Substitutions in a minibinder against a HicB-like antitoxin

The target, a HicB-like antitoxin domain-containing protein from Atribacterota (possibly one domain of it): MKKNGKKQYIVVTHVIKKENDQYVATCPEFNVSSFGETVEEANDNLKEAILLYLEGIEELKIRDQIFKEKSIATYTSKPKSIINDYKFEKKLGNQPFIKKEPLRVALWK

The 84-residue starting binder: MKAIFKAIRRRIKELSNDKRSRRQVFSLFLELFREYPEEGTEDAADLLAAFVSFLTALSKGSPEAVKEVAKQLNETIDRFLENQ

A model of the two together, with the target as the first chain:
Amino acid sequence: MKKNGKKQYIVVTHVIKKENDQYVATCPEFNVSSFGETVEEANDNLKEAILLYLEGIEELKIRDQIFKEKSIATYTSKPKSIINDYKFEKKLGNQPFIKKEPLRVALWK
Amino acid sequence: MKAIFKAIRRRIKELSNDKRSRRQVFSLFLELFREYPEEGTEDAADLLAAFVSFLTALSKGSPEAVKEVAKQLNETIDRFLENQ
């Protein structure tokens, strides 16, 4: 009866660094990248890219296998975000800005 | 080399700046990818990640970023084809 009301979250890593005149954001767990003129833009674009990747692995029916291989835990409530030692977007230089962000994923089986 | 990757590259050039077109190309990629079911799960995921990164670079990256992720996508395709 209550199949569609349950939500899952995963926690993935966002690594953001400045390259030339823009920011590159990468998710090392999935090897997905995106870009933006600010840290926030690159991060938001990466989130959209990760969601498209997740849609793809779900459509290909390999999600459970990839989550197992990449040690991706799923949660029923939203986990906290975690920001690493490189915290200042304007002062990234060649050092990456790293954070762990929760993503809401669709539930079905 | 393989018809699937030639078709993907042709379609990307035609439709790179339209969100509907990017989703159509994404769907085409998934349909064509299903035609090679003996591939390992990790190889499929790697190719998908490279493809998604390339799509986002076309709409949101600088010309240098597009060149770099296109190179990465081609290298991933080459590895995929070597494992045939």

The site combines a helical face of the target, running from A49 to E69, with a strand surface made of Q22 and N31 through G36. Binder helix 2 lies along the helical face, helix 3 spans both surfaces, and helix 4 and the loop before it meet the strands. Every structure here is computed, and every verdict on binding comes from assessing those models rather than from measurement. Each round modifies the incumbent, the best design so far, and is compared with it. Residues are the binder's unless marked as the target's.

1. With R34->H in helix 2 and A49->M in helix 3, predicted binding is much weaker. In the incumbent, R34 forms a salt bridge with target E59, and A49 rests against target Y53. The variant cannot be placed reliably, so losing the charge pair and crowding the tyrosine are both possible causes. The starting design stays.

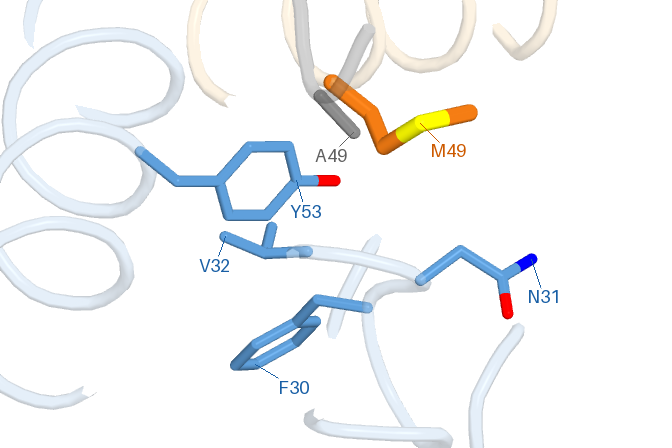
A49->M beside target F30, N31, V32 and Y53, with the old side chain gray, the new one orange and target residues blue. Here and below, any dashes link polar atoms that lie close in one sampled model; the text counts only contacts that most of the models share.

2. R34->N with A45->E in helix 3 is predicted to diminish binding, and is dropped. Asparagine gives up the salt bridge and only grazes target L60. E45 keeps alanine's contact with target I66 but brings a negative charge near target E69, while T41 loses its hydrogen bond to target Q65. Unfavorable electrostatics may contribute.

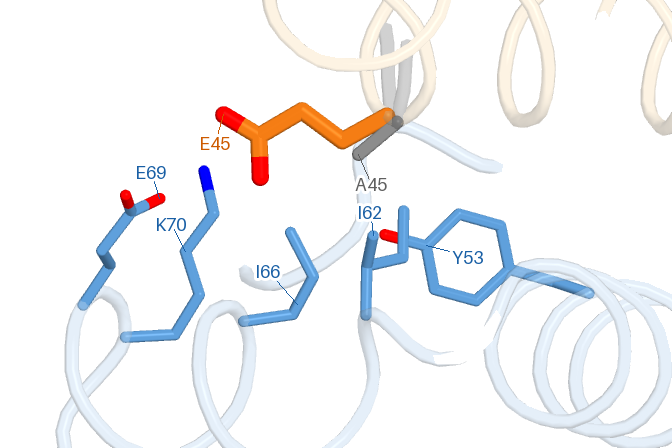
A45->E with target Y53, I62, I66 and E69.

3. R34->H with E42->K in helix 3 leaves predicted binding about level, so the incumbent stands. Histidine touches target E59 without a salt bridge. Lysine removes a negative charge near target E69 but hardly reaches it. Unless these effects cancel, R34->H is tolerable, which casts suspicion on A49->M in round 1.

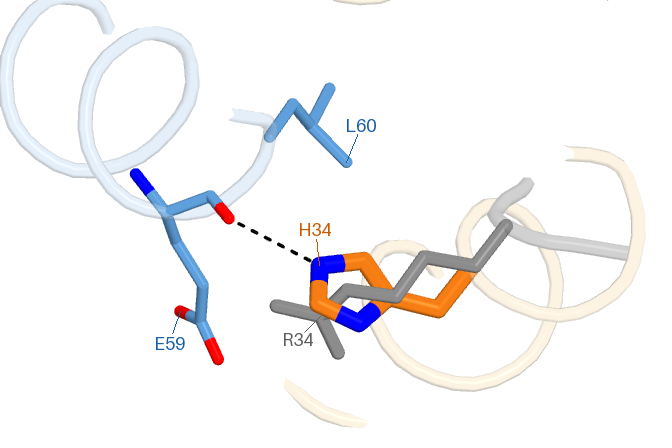
R34->H with target E59 and L60.

4. E42->M and K60->E, both in helix 3, make no appreciable difference to predicted binding and are not kept. Methionine replaces the repulsion with contacts to target I66 and E69. E60 lies against target N45, as lysine does, and also F35. Relieving the charge conflict again brings no net gain.

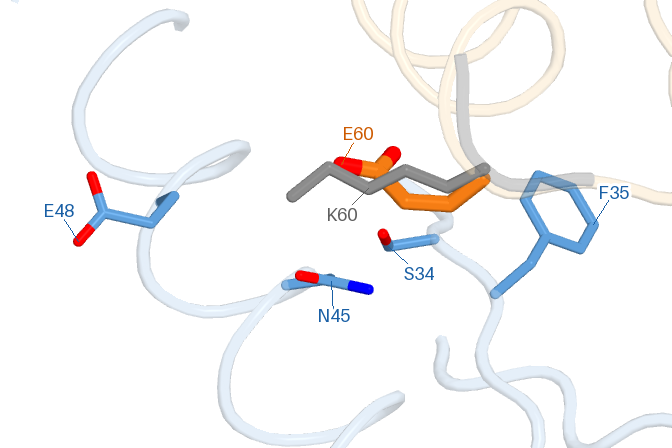
K60->E with target S34, F35, N45 and E48.

5. For F26->Y in helix 2 with S53->H in helix 3, predicted binding is essentially unchanged. Tyrosine still covers target L52 and G56 and adds hydrogen bonds to their backbone. Histidine trades serine's bond to the backbone of target S33 for contact with target F35. The gain and loss may offset each other, and neither substitution is adopted.

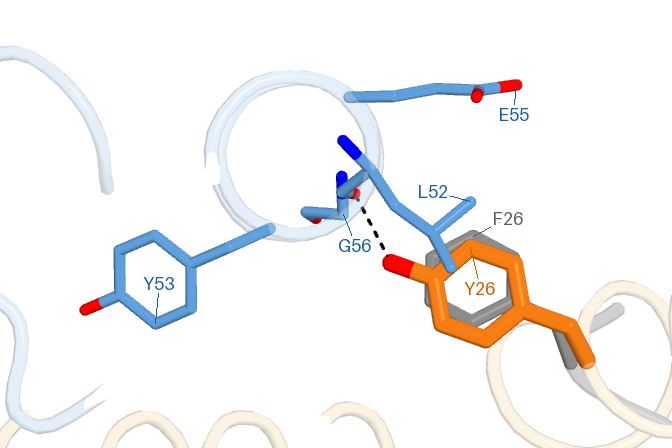
F26->Y with target L52, Y53, E55 and G56.

6. T41->P and L48->V, both in helix 3, are predicted to boost binding and give a new incumbent. Proline stays against target I62 and Q65, losing threonine's hydrogen bond and its contact with target I66. Valine retains target Y53 but no longer reaches target G56 or I57. These losses do not explain the gain. Proline may suit the start of the helix, or the smaller valine may ease the fit.

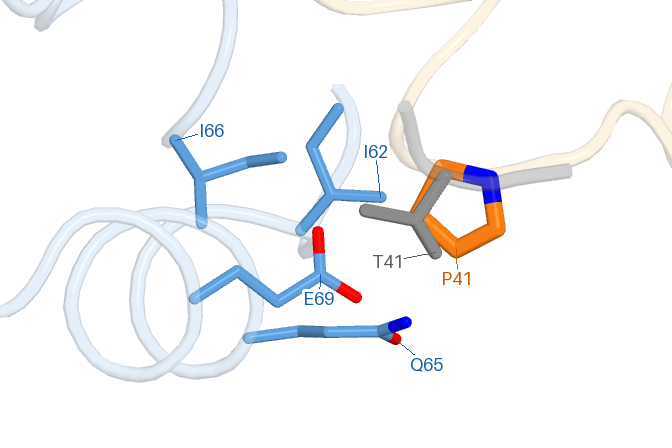
T41->P with target I62, Q65, I66 and E69.

7. R22->K in helix 2 with A49->F makes predicted binding far weaker, and the pair is discarded. R22 pairs with target E48 in the incumbent, but the variant has no dependable bound arrangement. Since lysine preserves the charge, the likelier problem is a bulky ring where only a methyl group meets target Y53.

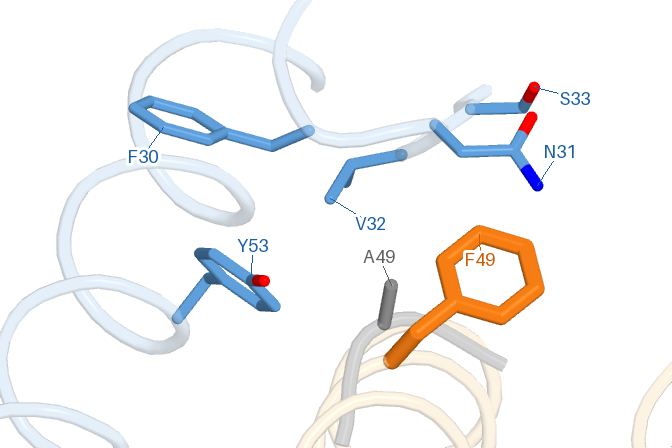
A49->F with target F30, N31, V32, S33 and Y53.

8. With K60->Y and V69->M in helix 4, predicted binding is stronger, and both carry forward. Tyrosine keeps lysine's contacts with target F35 and N45 and adds a hydrogen bond to target E48. Methionine, like valine, meets target F35. Larger side chains may cover that aromatic ring better, though their separate contributions are unknown.

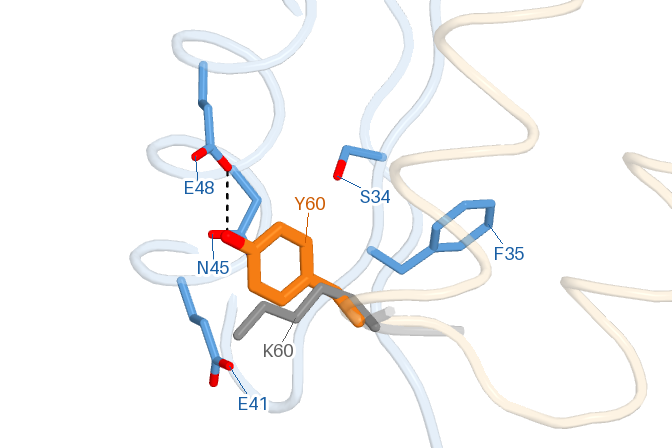
K60->Y with target S34, F35, N45 and E48.

9. S62->T in the loop and A65->H in helix 4 have little net effect on predicted binding, so the incumbent remains. Threonine touches target Q22 but loses serine's hydrogen bonds to it. Histidine keeps alanine's contact with target F35 and also reaches that glutamine. This edge seems to accept some extra bulk.

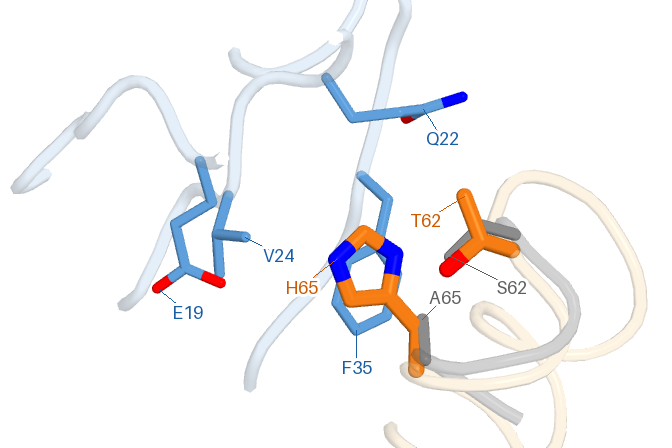
A65->H and S62->T with target E19, Q22, V24 and F35.

10. Y60->T with M69->L gives weaker predicted binding and is set aside. Both positions still touch target F35, and threonine swaps the hydrogen bond to target E48 for one to the backbone of target F35. Losing the aromatic ring, or methionine's flexible reach, may leave that patch less well covered.

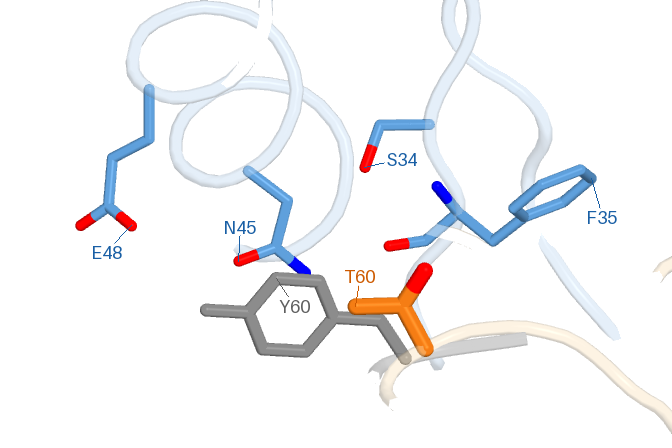
Y60->T with target S34, F35, N45 and E48.

11. R23->I in helix 2, with A49->T and V52->G in helix 3, is predicted to diminish binding sharply. The incumbent, which stays, has a salt bridge from R23 to target E55 and nestles V52 among target A49, L52 and Y53. The variant's placement is uncertain. It removes that charge, strips a central hydrophobic side chain and puts a branched residue at position 49, any of which could hurt.

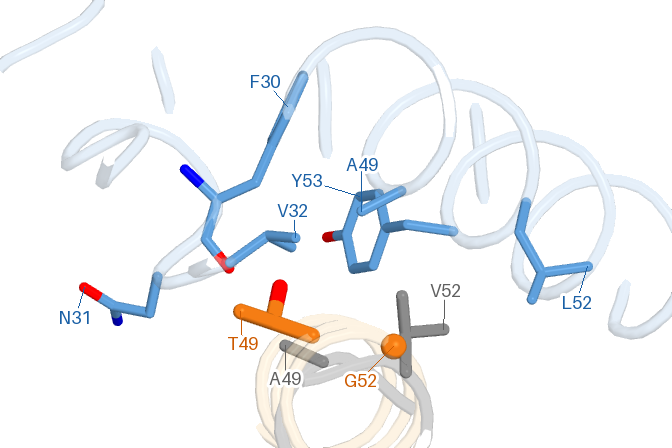
A49->T and V52->G laid onto the earlier design's pose, with target F30, A49, L52 and Y53.

12. With A44->I in helix 3 and S62->R, predicted binding holds steady, and neither is retained. Isoleucine turns a marginal contact with target I62 into a fuller one. Arginine keeps the backbone hydrogen bond to target Q22, touches target D21 and forms a salt bridge with target E37. Such peripheral additions may be too exposed to count for much.

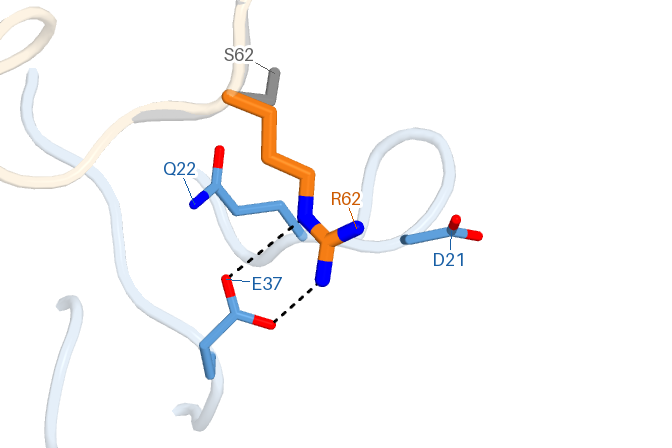
S62->R with target D21, Q22 and E37.

13. E42->H, L55->V and A57->V, all in helix 3, make predicted binding much weaker and are rejected. Histidine gains a hydrogen bond to target E69, V55 loses leucine's faint contact with target L52, and V57 still meets target F35. S62 also loses a hydrogen bond to target Q22. These modest shifts hardly explain the drop, though branched valines may strain the helix or crowd the strand.

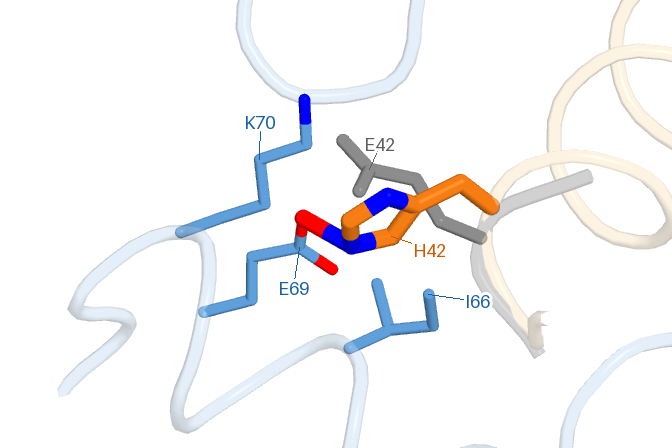
E42->H with target I66, E69 and K70.

14. Y60->F with E64->L in helix 4 leaves predicted binding much as it is, and the incumbent is kept. Phenylalanine holds the contacts with target F35 and N45 but cannot hydrogen-bond to target E48. Position 64 only brushes target N20 either way. Set beside round 10, this suggests that the ring matters more than its hydroxyl.

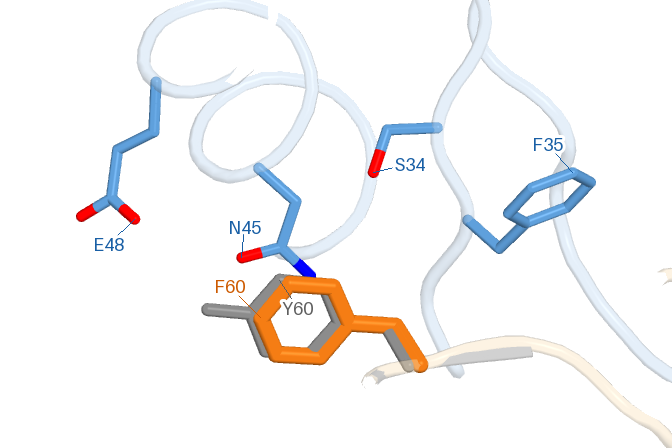
Y60->F with target S34, F35, N45 and E48.

15. A49->E with A65->H is predicted to diminish binding, so neither goes forward. Glutamate extends beyond target Y53 to target F30, placing a charge among aromatic rings. H65 hydrogen-bonds to target Q22, while S62 loses a bond to it. As H65 is tolerated in round 9, glutamate is the stronger suspect.

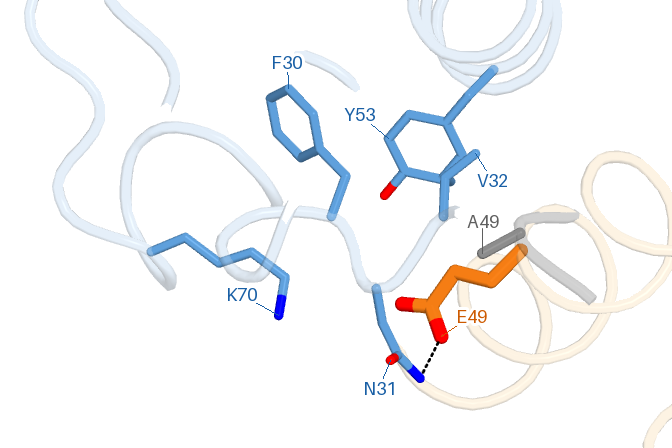
A49->E with target F30, N31, V32 and Y53.

16. With R34->Y and A49->L, predicted binding is far weaker, and the incumbent stays. Tyrosine loses the salt bridge and finds no lasting partner. Leucine reaches past target Y53 to target N31 and V32, while S53 loses its bond to the backbone of target S33 and A57 leaves target F35. The extra bulk plausibly pries helix 3 away from the strand.

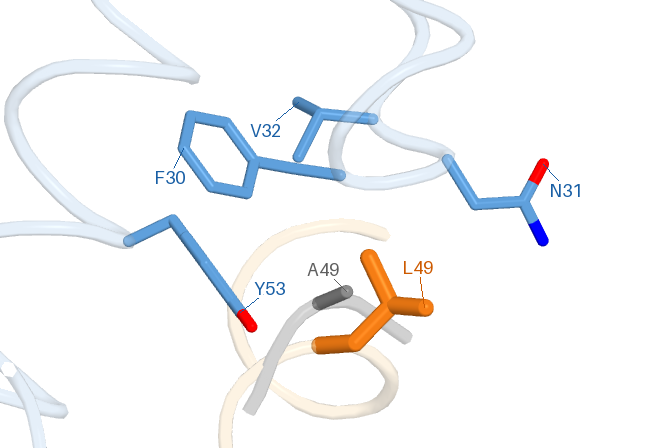
A49->L with target F30, N31, V32 and Y53.

17. S21->K and P37->A in helix 2, with T56->A in helix 3, are predicted to boost binding, and all three join the incumbent. Position 21 stays clear of the target, while A37 gains a contact with target L60. A56 still touches target S34 but gives up threonine's hydrogen bond to it and the contact with target A49. R34 adds a bond to the backbone of target E59, and Y60 shifts from target N45 and E48 toward Q22 and G36. A more regular helix 2, or a closer fit at position 56, may allow this resettling.

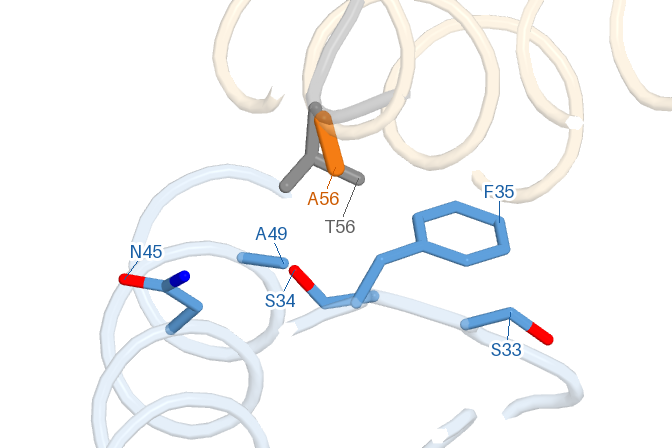
T56->A with target S33, S34, F35 and A49.

18. L30->M in helix 2 with A57->M makes predicted binding much weaker and is not carried forward. M30 meets the same target residues as leucine, G56, E59 and L60, and M57 remains against target F35. However, R34 loses its new backbone bond, and Y60 slips back toward target N45. Together with round 13, this hints that position 57 has little spare room.

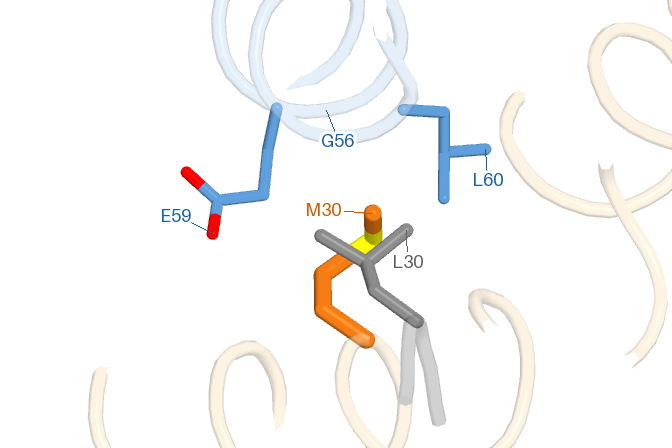
L30->M with target G56, E59 and L60.

19. A49->R with V52->K is predicted to diminish binding severely, leaving the incumbent in place. Two compact side chains facing target Y53 become long, charged ones, and modelling finds no trustworthy complex. Crowding and the cost of burying charge are both plausible causes.

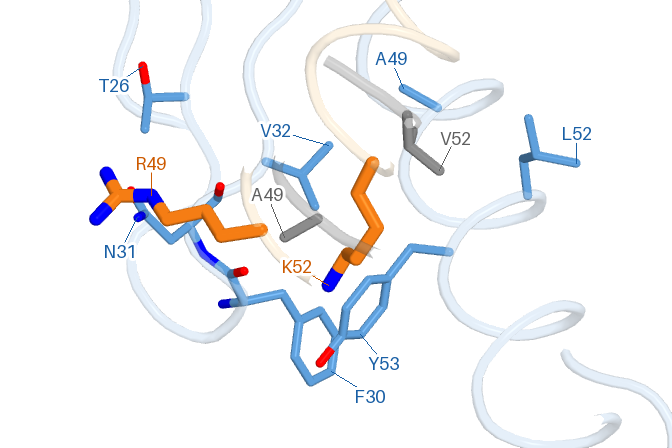
V52->K and A49->R laid onto the earlier design's pose, with target F30, A49, L52 and Y53.

The best design is the one from round 17, with a confidently modelled interface and far stronger predicted binding than the start. It carries S21->K, P37->A, T41->P, L48->V, T56->A, K60->Y and V69->M.

Its sequence: MKAIFKAIRRRIKELSNDKRKRRQVFSLFLELFREYAEEGPEDAADLVAAFVSFLAALSYGSPEAVKEMAKQLNETIDRFLENQ

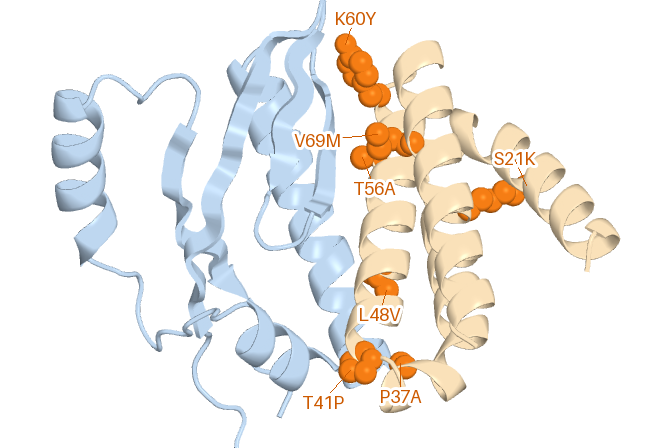
The whole final complex, with the target pale blue, the binder pale orange and side chains that differ from the start as orange spheres.

For this target, the predictions favor a compact, mostly nonpolar face on helix 3. V48, A49 and V52 meet target Y53, while S53, A56 and A57 lie along the strand from target S33 to F35. Bulk belongs farther out, where an aromatic residue at 60 and methionine at 69 cover target F35. On the helical face, the favored design uses hydrophobic F26 and L30 over target G56, A37 against target L60, P41 against target I62 and Q65, and A45 against target I66. R23 and R34 supply positive partners for target E55 and E59, although histidine at 34 appears tolerable.

The predictions argue against enlarging A49 or A57, putting glycine or lysine at 52, and placing an acid at 45. Every variant with such a change fares worse, though none tests it alone. Extra contacts at 42, 44, 62 and 65 bring no net predicted gain, so a close central fit appears to matter more than additional bonds at the rim.